# Side-chain changes in a minibinder modelled against a MarR-type helix-turn-helix protein

The target was an HTH marR-type domain-containing protein from Eubacteriales, and the sequence used may represent a single domain of it.

Target sequence: MQRVIQSTISFYVMEFYKQFAAYTTQQLQEFGLSFGMMYFVIYVGKHPGCTPAEMTKKLHLDWGHCQRSVIKLVEDGFMTREKQGRSYHLGLTPAGERAFRTCHQVFFDWDAQNLSGLTEEEQHQLLSLLQKAARTRKESV

The site combined a helical surface with an adjoining pair of strands and the loop between them. The binder was a 72-residue helical miniprotein.

Starting binder sequence: SIDDLFDAIDDGHFDEALRLAARLVRENKRRGDEDEEEEILQALWNLYWEAVDAGMDSEAVLRKIIDMYDNA

A model of the two together, with the target as the first chain:
Amino acid sequence: MQRVIQSTISFYVMEFYKQFAAYTTQQLQEFGLSFGMMYFVIYVGKHPGCTPAEMTKKLHLDWGHCQRSVIKLVEDGFMTREKQGRSYHLGLTPAGERAFRTCHQVFFDWDAQNLSGLTEEEQHQLLSLLQKAARTRKESV
Amino acid sequence: SIDDLFDAIDDGHFDEALRLAARLVRENKRRGDEDEEEEILQALWNLYWEAVDAGMDSEAVLRKIIDMYDNA
């Protein structure tokens, strides 16, 4: 009868998010990058030559946050901006490539450290169910 | 028009570009045209970098653009 938040997936998503954010912040400290900048580095690393407007749209993030983050990444020497026709296009510098590798690796390292209570089969099932749920939500919106 | 905005940016007319951008953002919020929104956002990125490349203060330019976008 009484509903408790610990019986919801949302509660544990929030707990995992907090743990992952803390771990990632620590791993990115040597680059001077915040947790909030990680997805921009990853996106450009996977999509060299993208425009900032395309990235903003794909990441579904606040435009002001995106603008401040990309500006800082360019100023700090992690990203390039090159004008081609009417648009600026983003790429990674060698320093940005190094940060990208760390940004990529923290996902795998966190899973290895924090999901060891699940068997490999259970981890695969969890991932598959999360992917299914995430795809269904996007399509219904 | 979006072309007028890009022209103002390319000509270095920051205050004019900002006024044009404000009008375009306001009108687009009513229409909800996603392709037009993307072009406006590209122009705002251009406005920032062209202004800073021309020697304007980075924080001042950024604040004006973000304030315009949020308040339009």

The target's helices presented nonpolar groups at P52, A53, W63, V70 and I71, alongside the polar E54, K57, Q67 and R68. Its strands and loop carried the basic R81, K83 and R86, together with S87 and Y88. Binder helix 3 spanned both regions, while helix 1 met target K83 and R86, and helix 4 lay against target W63 and I71.

All structures and binding effects described here were predicted by computation rather than measured at the bench. Each mutant was built on, and compared with, the best design up to that point, called the working design.

## The flanking helices and the basic strands

The binder mutations F6→W/I66→W lowered computed binding. In helix 1, W6 rested against target R86 as the phenylalanine had, whereas in helix 4, position 66 exchanged its contact with target W63 for one with G64. Salt bridges from binder D3, D10 and E34 to target R86, K83 and K57, respectively, were lost. The larger rings may have shifted the binder, although neither mutation was tested alone.

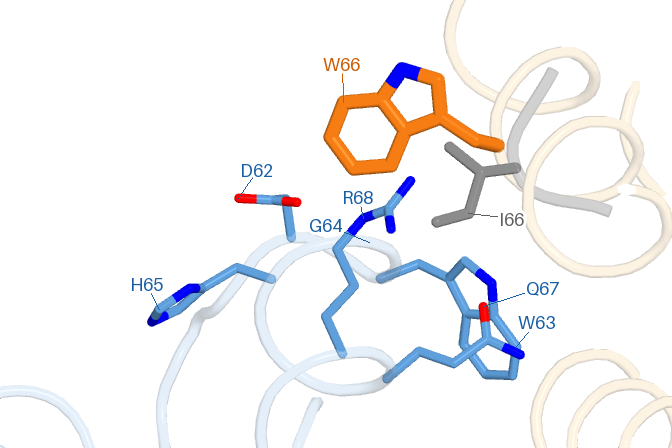
Binder I66→W near target W63 and G64, with the old side chain in gray, the new one in orange and target residues in blue. Throughout, dashed lines are the polar contacts of just the one model drawn; only those that persist from model to model count as bonds in the text.

With Q42→Y/N46→D, both in binder helix 3, the modelled interaction became weaker. Y42 lay against target T51, A53 and S87 but lacked the glutamine's hydrogen bond to S87. D46 gave up the hydrogen bond to the backbone of target R86 and paired with K83, which lost its bridge to binder D10. The new charge thus seemed only to replace an existing ion pair, leaving the lost hydrogen bonds uncompensated.

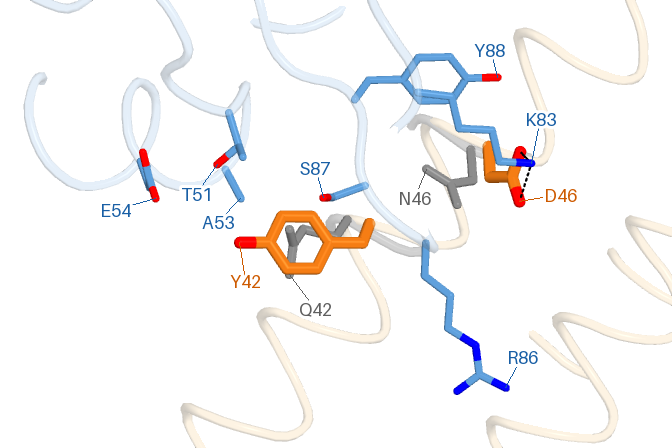
Binder Q42→Y/N46→D with target T51, A53, K83, R86, S87 and Y88.

D53→Y, further along binder helix 3, sent computed binding sharply down. The aspartate had formed a salt bridge with target R81, and the tyrosine could not be placed reliably. Loss of the charge pair was a plausible cause, but what the ring itself did remained uncertain.

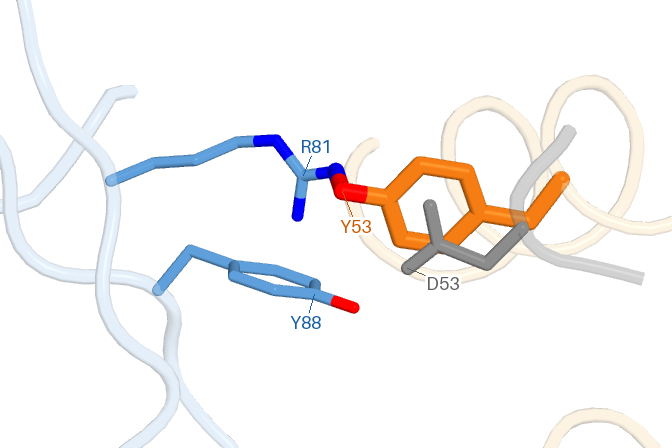
Binder D53→Y with target R81 and Y88.

## Helix 3 and its surroundings

Computed binding fell for F6→I/Q42→A. Binder I6 still touched target R86, but A42 only grazed target A53 and could not hydrogen-bond to S87. Binder D10 switched from target K83 to R86, and binder D3 and E34 lost their salt bridges. New contacts from binder W45 to target W63 and from binder D53 to target Y88 evidently did not make up the difference.

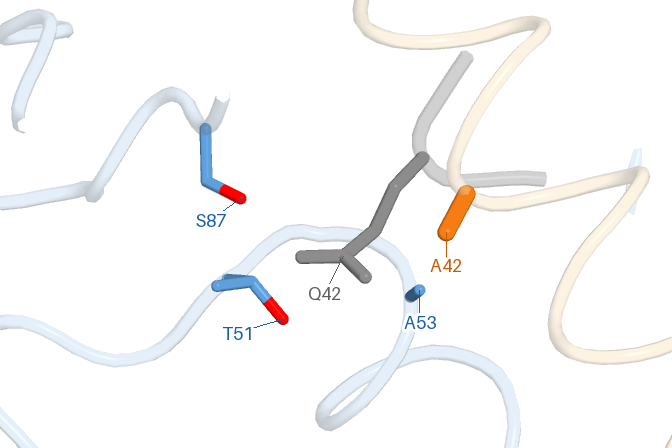
Binder Q42→A with target T51, A53 and S87.

E38→F left the modelled interaction essentially unchanged. The binder's glutamate had paired with target K57 while sitting close to the like charge of target E54. Phenylalanine removed both the attraction and the repulsion and lay against target A53 and E54, so gains and losses may have cancelled. The mutation was not kept.

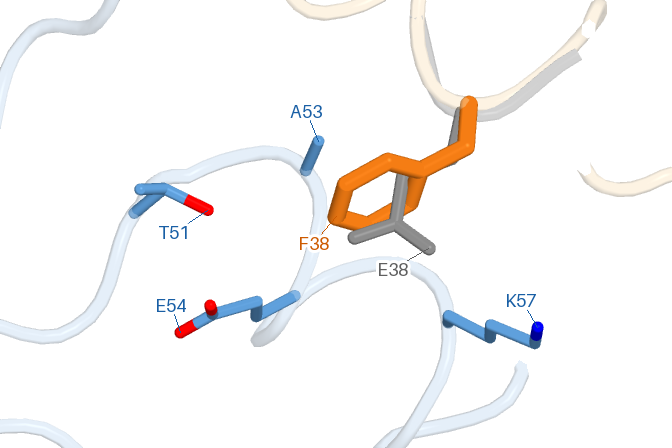
Binder E38→F with target A53, E54 and K57.

The mutant Q42→L/L62→F had a weaker modelled interaction. Binder L42 touched target S87 without hydrogen-bonding to it. In helix 4, F62 met the same target residues as the original leucine, namely Q67, R68 and I71. The clearer chemical loss was at position 42, but this mutant alone could not separate the two effects.

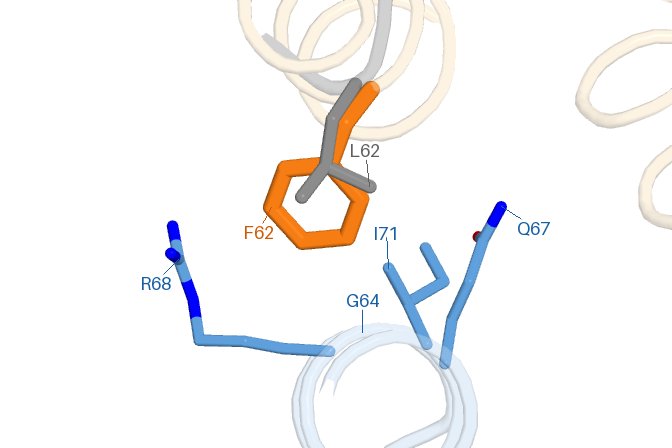
Binder L62→F with target G64, Q67, R68 and I71.

After N46→W/Y69→D, computed binding stayed about level, and the pair was not carried forward. Binder W46 traded the hydrogen bond to the target backbone for broad contact with K83, R86, S87 and Y88. Binder D69 stayed against target W63 and hydrogen-bonded to it, but approached the negative charge of target D62. Binder D7 and D10 replaced D3 as partners of target R86, while the bridges from binder D10 to target K83 and binder E34 to target K57 disappeared. These changes may have offset one another.

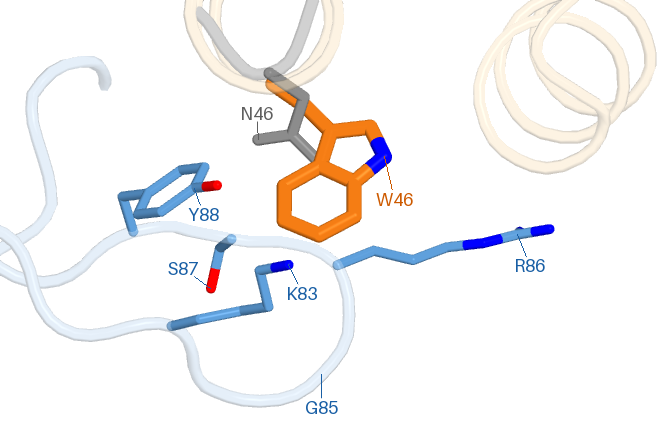
Binder N46→W with target K83, R86, S87 and Y88.

F6→D/Q42→L reduced computed binding. Binder D6, D7 and D10 all formed salt bridges with target R86, while the original bridges of binder D3, D10 and E34 were lost. L42 contacted target T51, A53 and S87, again without a hydrogen bond. Gathering carboxylates around one arginine apparently did not compensate for what was given up.

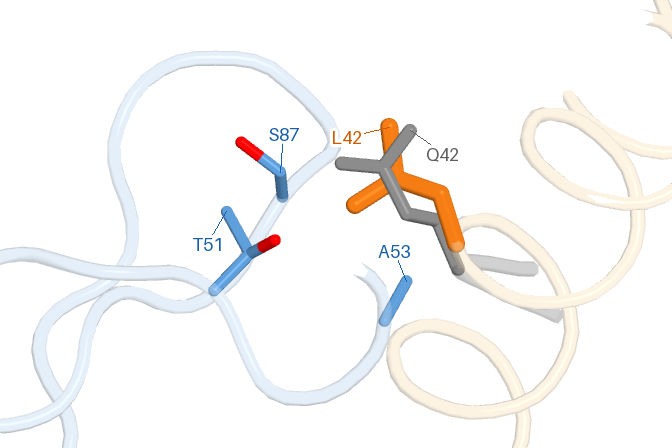
Binder Q42→L with target T51, A53 and S87.

The single mutation Q42→E made no appreciable difference to computed binding and was not retained. The binder's glutamate remained against target A53 and hydrogen-bonded to T51 in place of S87. This suggested that either target hydroxyl could serve as the partner of a polar side chain here.

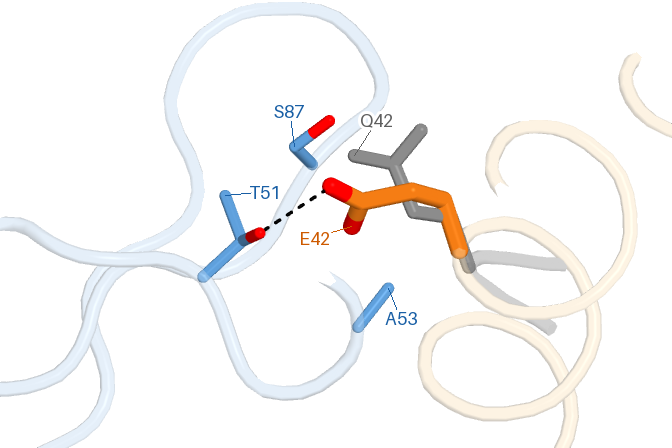
Binder Q42→E with target T51, A53 and S87.

On its own, Q42→L weakened the modelled interaction. Leucine lay against target T51 and S87 but could hydrogen-bond to neither. Together with the neutral result for glutamate, this pointed to a preference for a flexible polar group at binder position 42, which may also have contributed to the declines in the double mutants carrying tyrosine, alanine or leucine there. The starting sequence remained the working design.

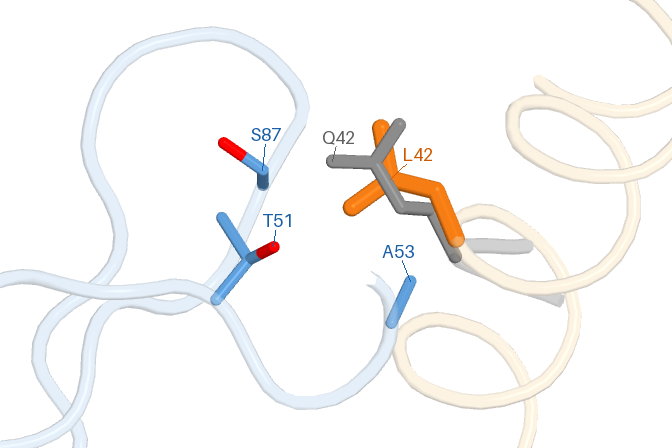
Binder Q42→L beside target T51, A53 and S87.

## The target's helical face

S58→G, in binder helix 4, raised computed binding and entered the working design. Serine had only brushed target E75, and glycine made no consistent contact with the target, so the contacts did not explain the gain. Glycine permits backbone angles that other residues disfavor, and a local conformational effect was one possibility.

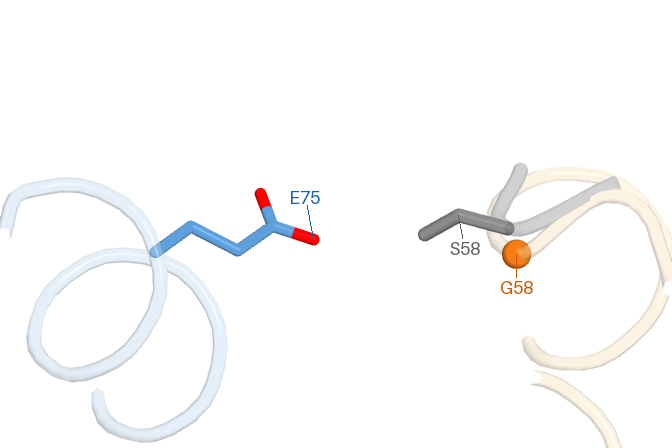
Binder S58→G with target E75.

The modelled interaction grew stronger with W45→T/L62→F, and both mutations were kept. Binder W45 had lain across target P52, C66, Q67 and V70. The much smaller threonine still touched P52 and Q67 and added a hydrogen bond to the Q67 amide. Binder F62 now reached target W63 and G64 as well as Q67, R68 and I71, while binder I66 regained contact with W63 and Y69 lost it. Since F62 had not reached so far with W45 present, removing the indole may have let helix 4 settle differently, but neither mutation could be credited alone.

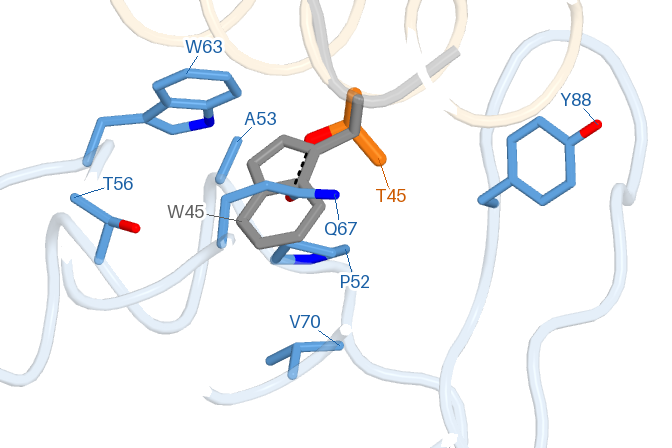
Binder W45→T with target P52, W63, Q67, V70 and Y88.

Computed binding held roughly steady with D35→E, which was not adopted. In the working design, this aspartate of binder helix 3 formed a salt bridge with target K57, whereas the longer glutamate found no lasting partner. The bridge probably contributed little, as is common for ion pairs exposed to water.

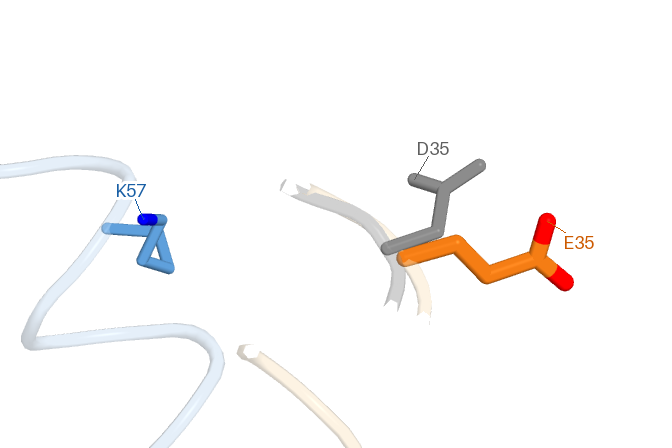
Binder D35→E with target K57.

E38→L/L41→Y, in binder helix 3, strengthened the modelled interaction and joined the working design. L38 rested on target A53, giving up the bridge to K57 but removing the negative charge beside E54. Y41 kept the leucine's contacts with target A53 and W63 and extended to T56 and K57, while binder E37 took up a salt bridge with K57. Wider packing with the lysine still paired could explain the gain. The earlier neutral result for E38→F hinted that removing the charge was not sufficient, although the two mutations were not separated.

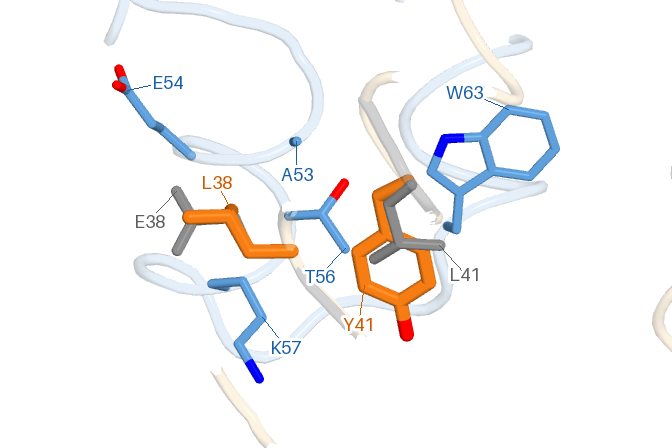
Binder E38→L/L41→Y with target A53, E54, T56, K57 and W63.

## The center of the interface, around target Q67 and Y88

With T45→D/I65→L, computed binding went down. In the working design, binder T45 hydrogen-bonded to target Q67 and lay against Q67 and Y88, whereas aspartate touched only P52. Binder L65 kept little of the isoleucine's contact with target W63. Elsewhere, binder W49 shifted from target P52 to V74, and binder D10 and N46 lost contact with target K83 and Y88, respectively. New contacts from binder I66 to target G64 and binder Y69 to target W63 did not restore the balance. An unpaired charge within the interface and looser packing at position 65 were both plausible causes.

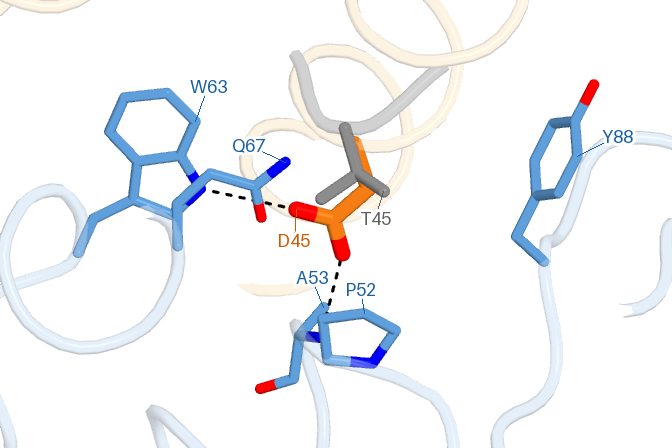
Binder T45→D with target P52, Q67 and Y88.

N46→K/Y48→W made the modelled interaction much weaker. Binder K46 touched target R86 and Y88 but lost the backbone hydrogen bond and brought a positive charge close to target K83, whose bridge to binder D10 disappeared. W48 rested on target I71 as the tyrosine had, but binder F62 lost contact with I71, and binder T45 with Y88. Repulsion at the basic patch was a likely contributor, and the larger ring may also have crowded F62.

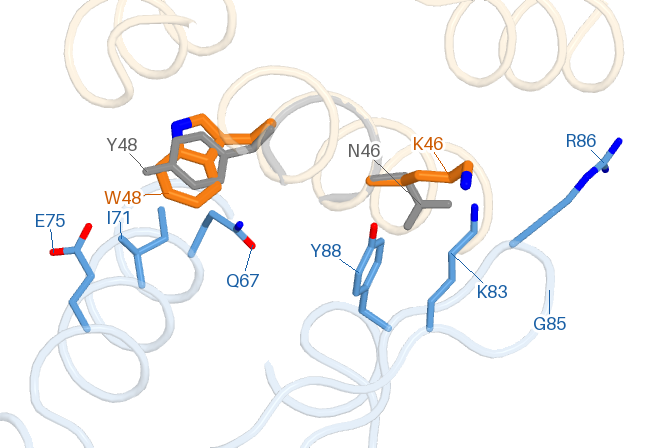
Binder N46→K/Y48→W with target I71, K83, R86 and Y88.

## The interface as a whole

The best design carried E38→L/L41→Y/W45→T/S58→G/L62→F. Its computed binding was far stronger than that of the starting design, and its interface was predicted with confidence.

Final binder sequence: SIDDLFDAIDDGHFDEALRLAARLVRENKRRGDEDEELEIYQALTNLYWEAVDAGMDGEAVFRKIIDMYDNA

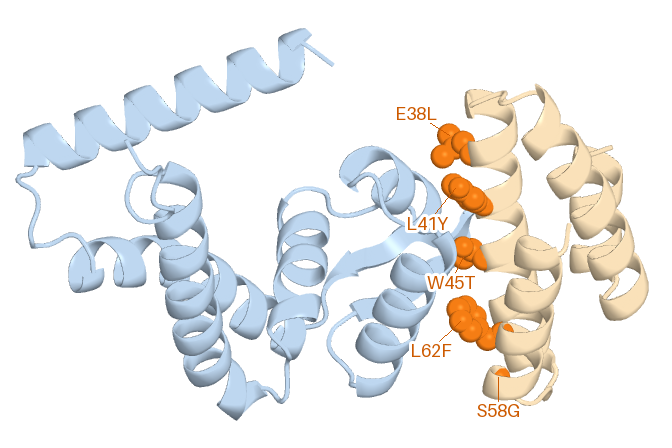
The final complex, with the target in pale blue, the binder in pale orange and side chains that differ from the start as orange spheres.

On the target's helical face, the predictions favored aromatic and aliphatic packing around W63, supplied by binder Y41, L44, F62, I65 and I66. Binder L38 covered target A53, Y48 covered I71, and W49 reached from target P52 and V70 to R81 and Y88. Threonine at binder position 45, hydrogen-bonded to target Q67, was favored in combination with F62, as was Y41 in combination with L38. Glycine was preferred to serine at binder position 58 without making a steady contact.

Opposite the target's basic residues, the favored design kept acidic side chains, pairing binder D3 with R86, D10 and E50 with K83, D53 with R81, and E37 with K57. Binder F6 lay against target R86, and N46 hydrogen-bonded to its backbone.

The predictions argued most directly against replacing binder D53 with tyrosine or Q42 with leucine, although Q42 was tested only in the starting design and was not among the final contacts. Less directly, the double mutants cautioned against a positive charge at binder position 46, a carboxylate at 45, leucine at 65, and tryptophan at 6, 48 or 66.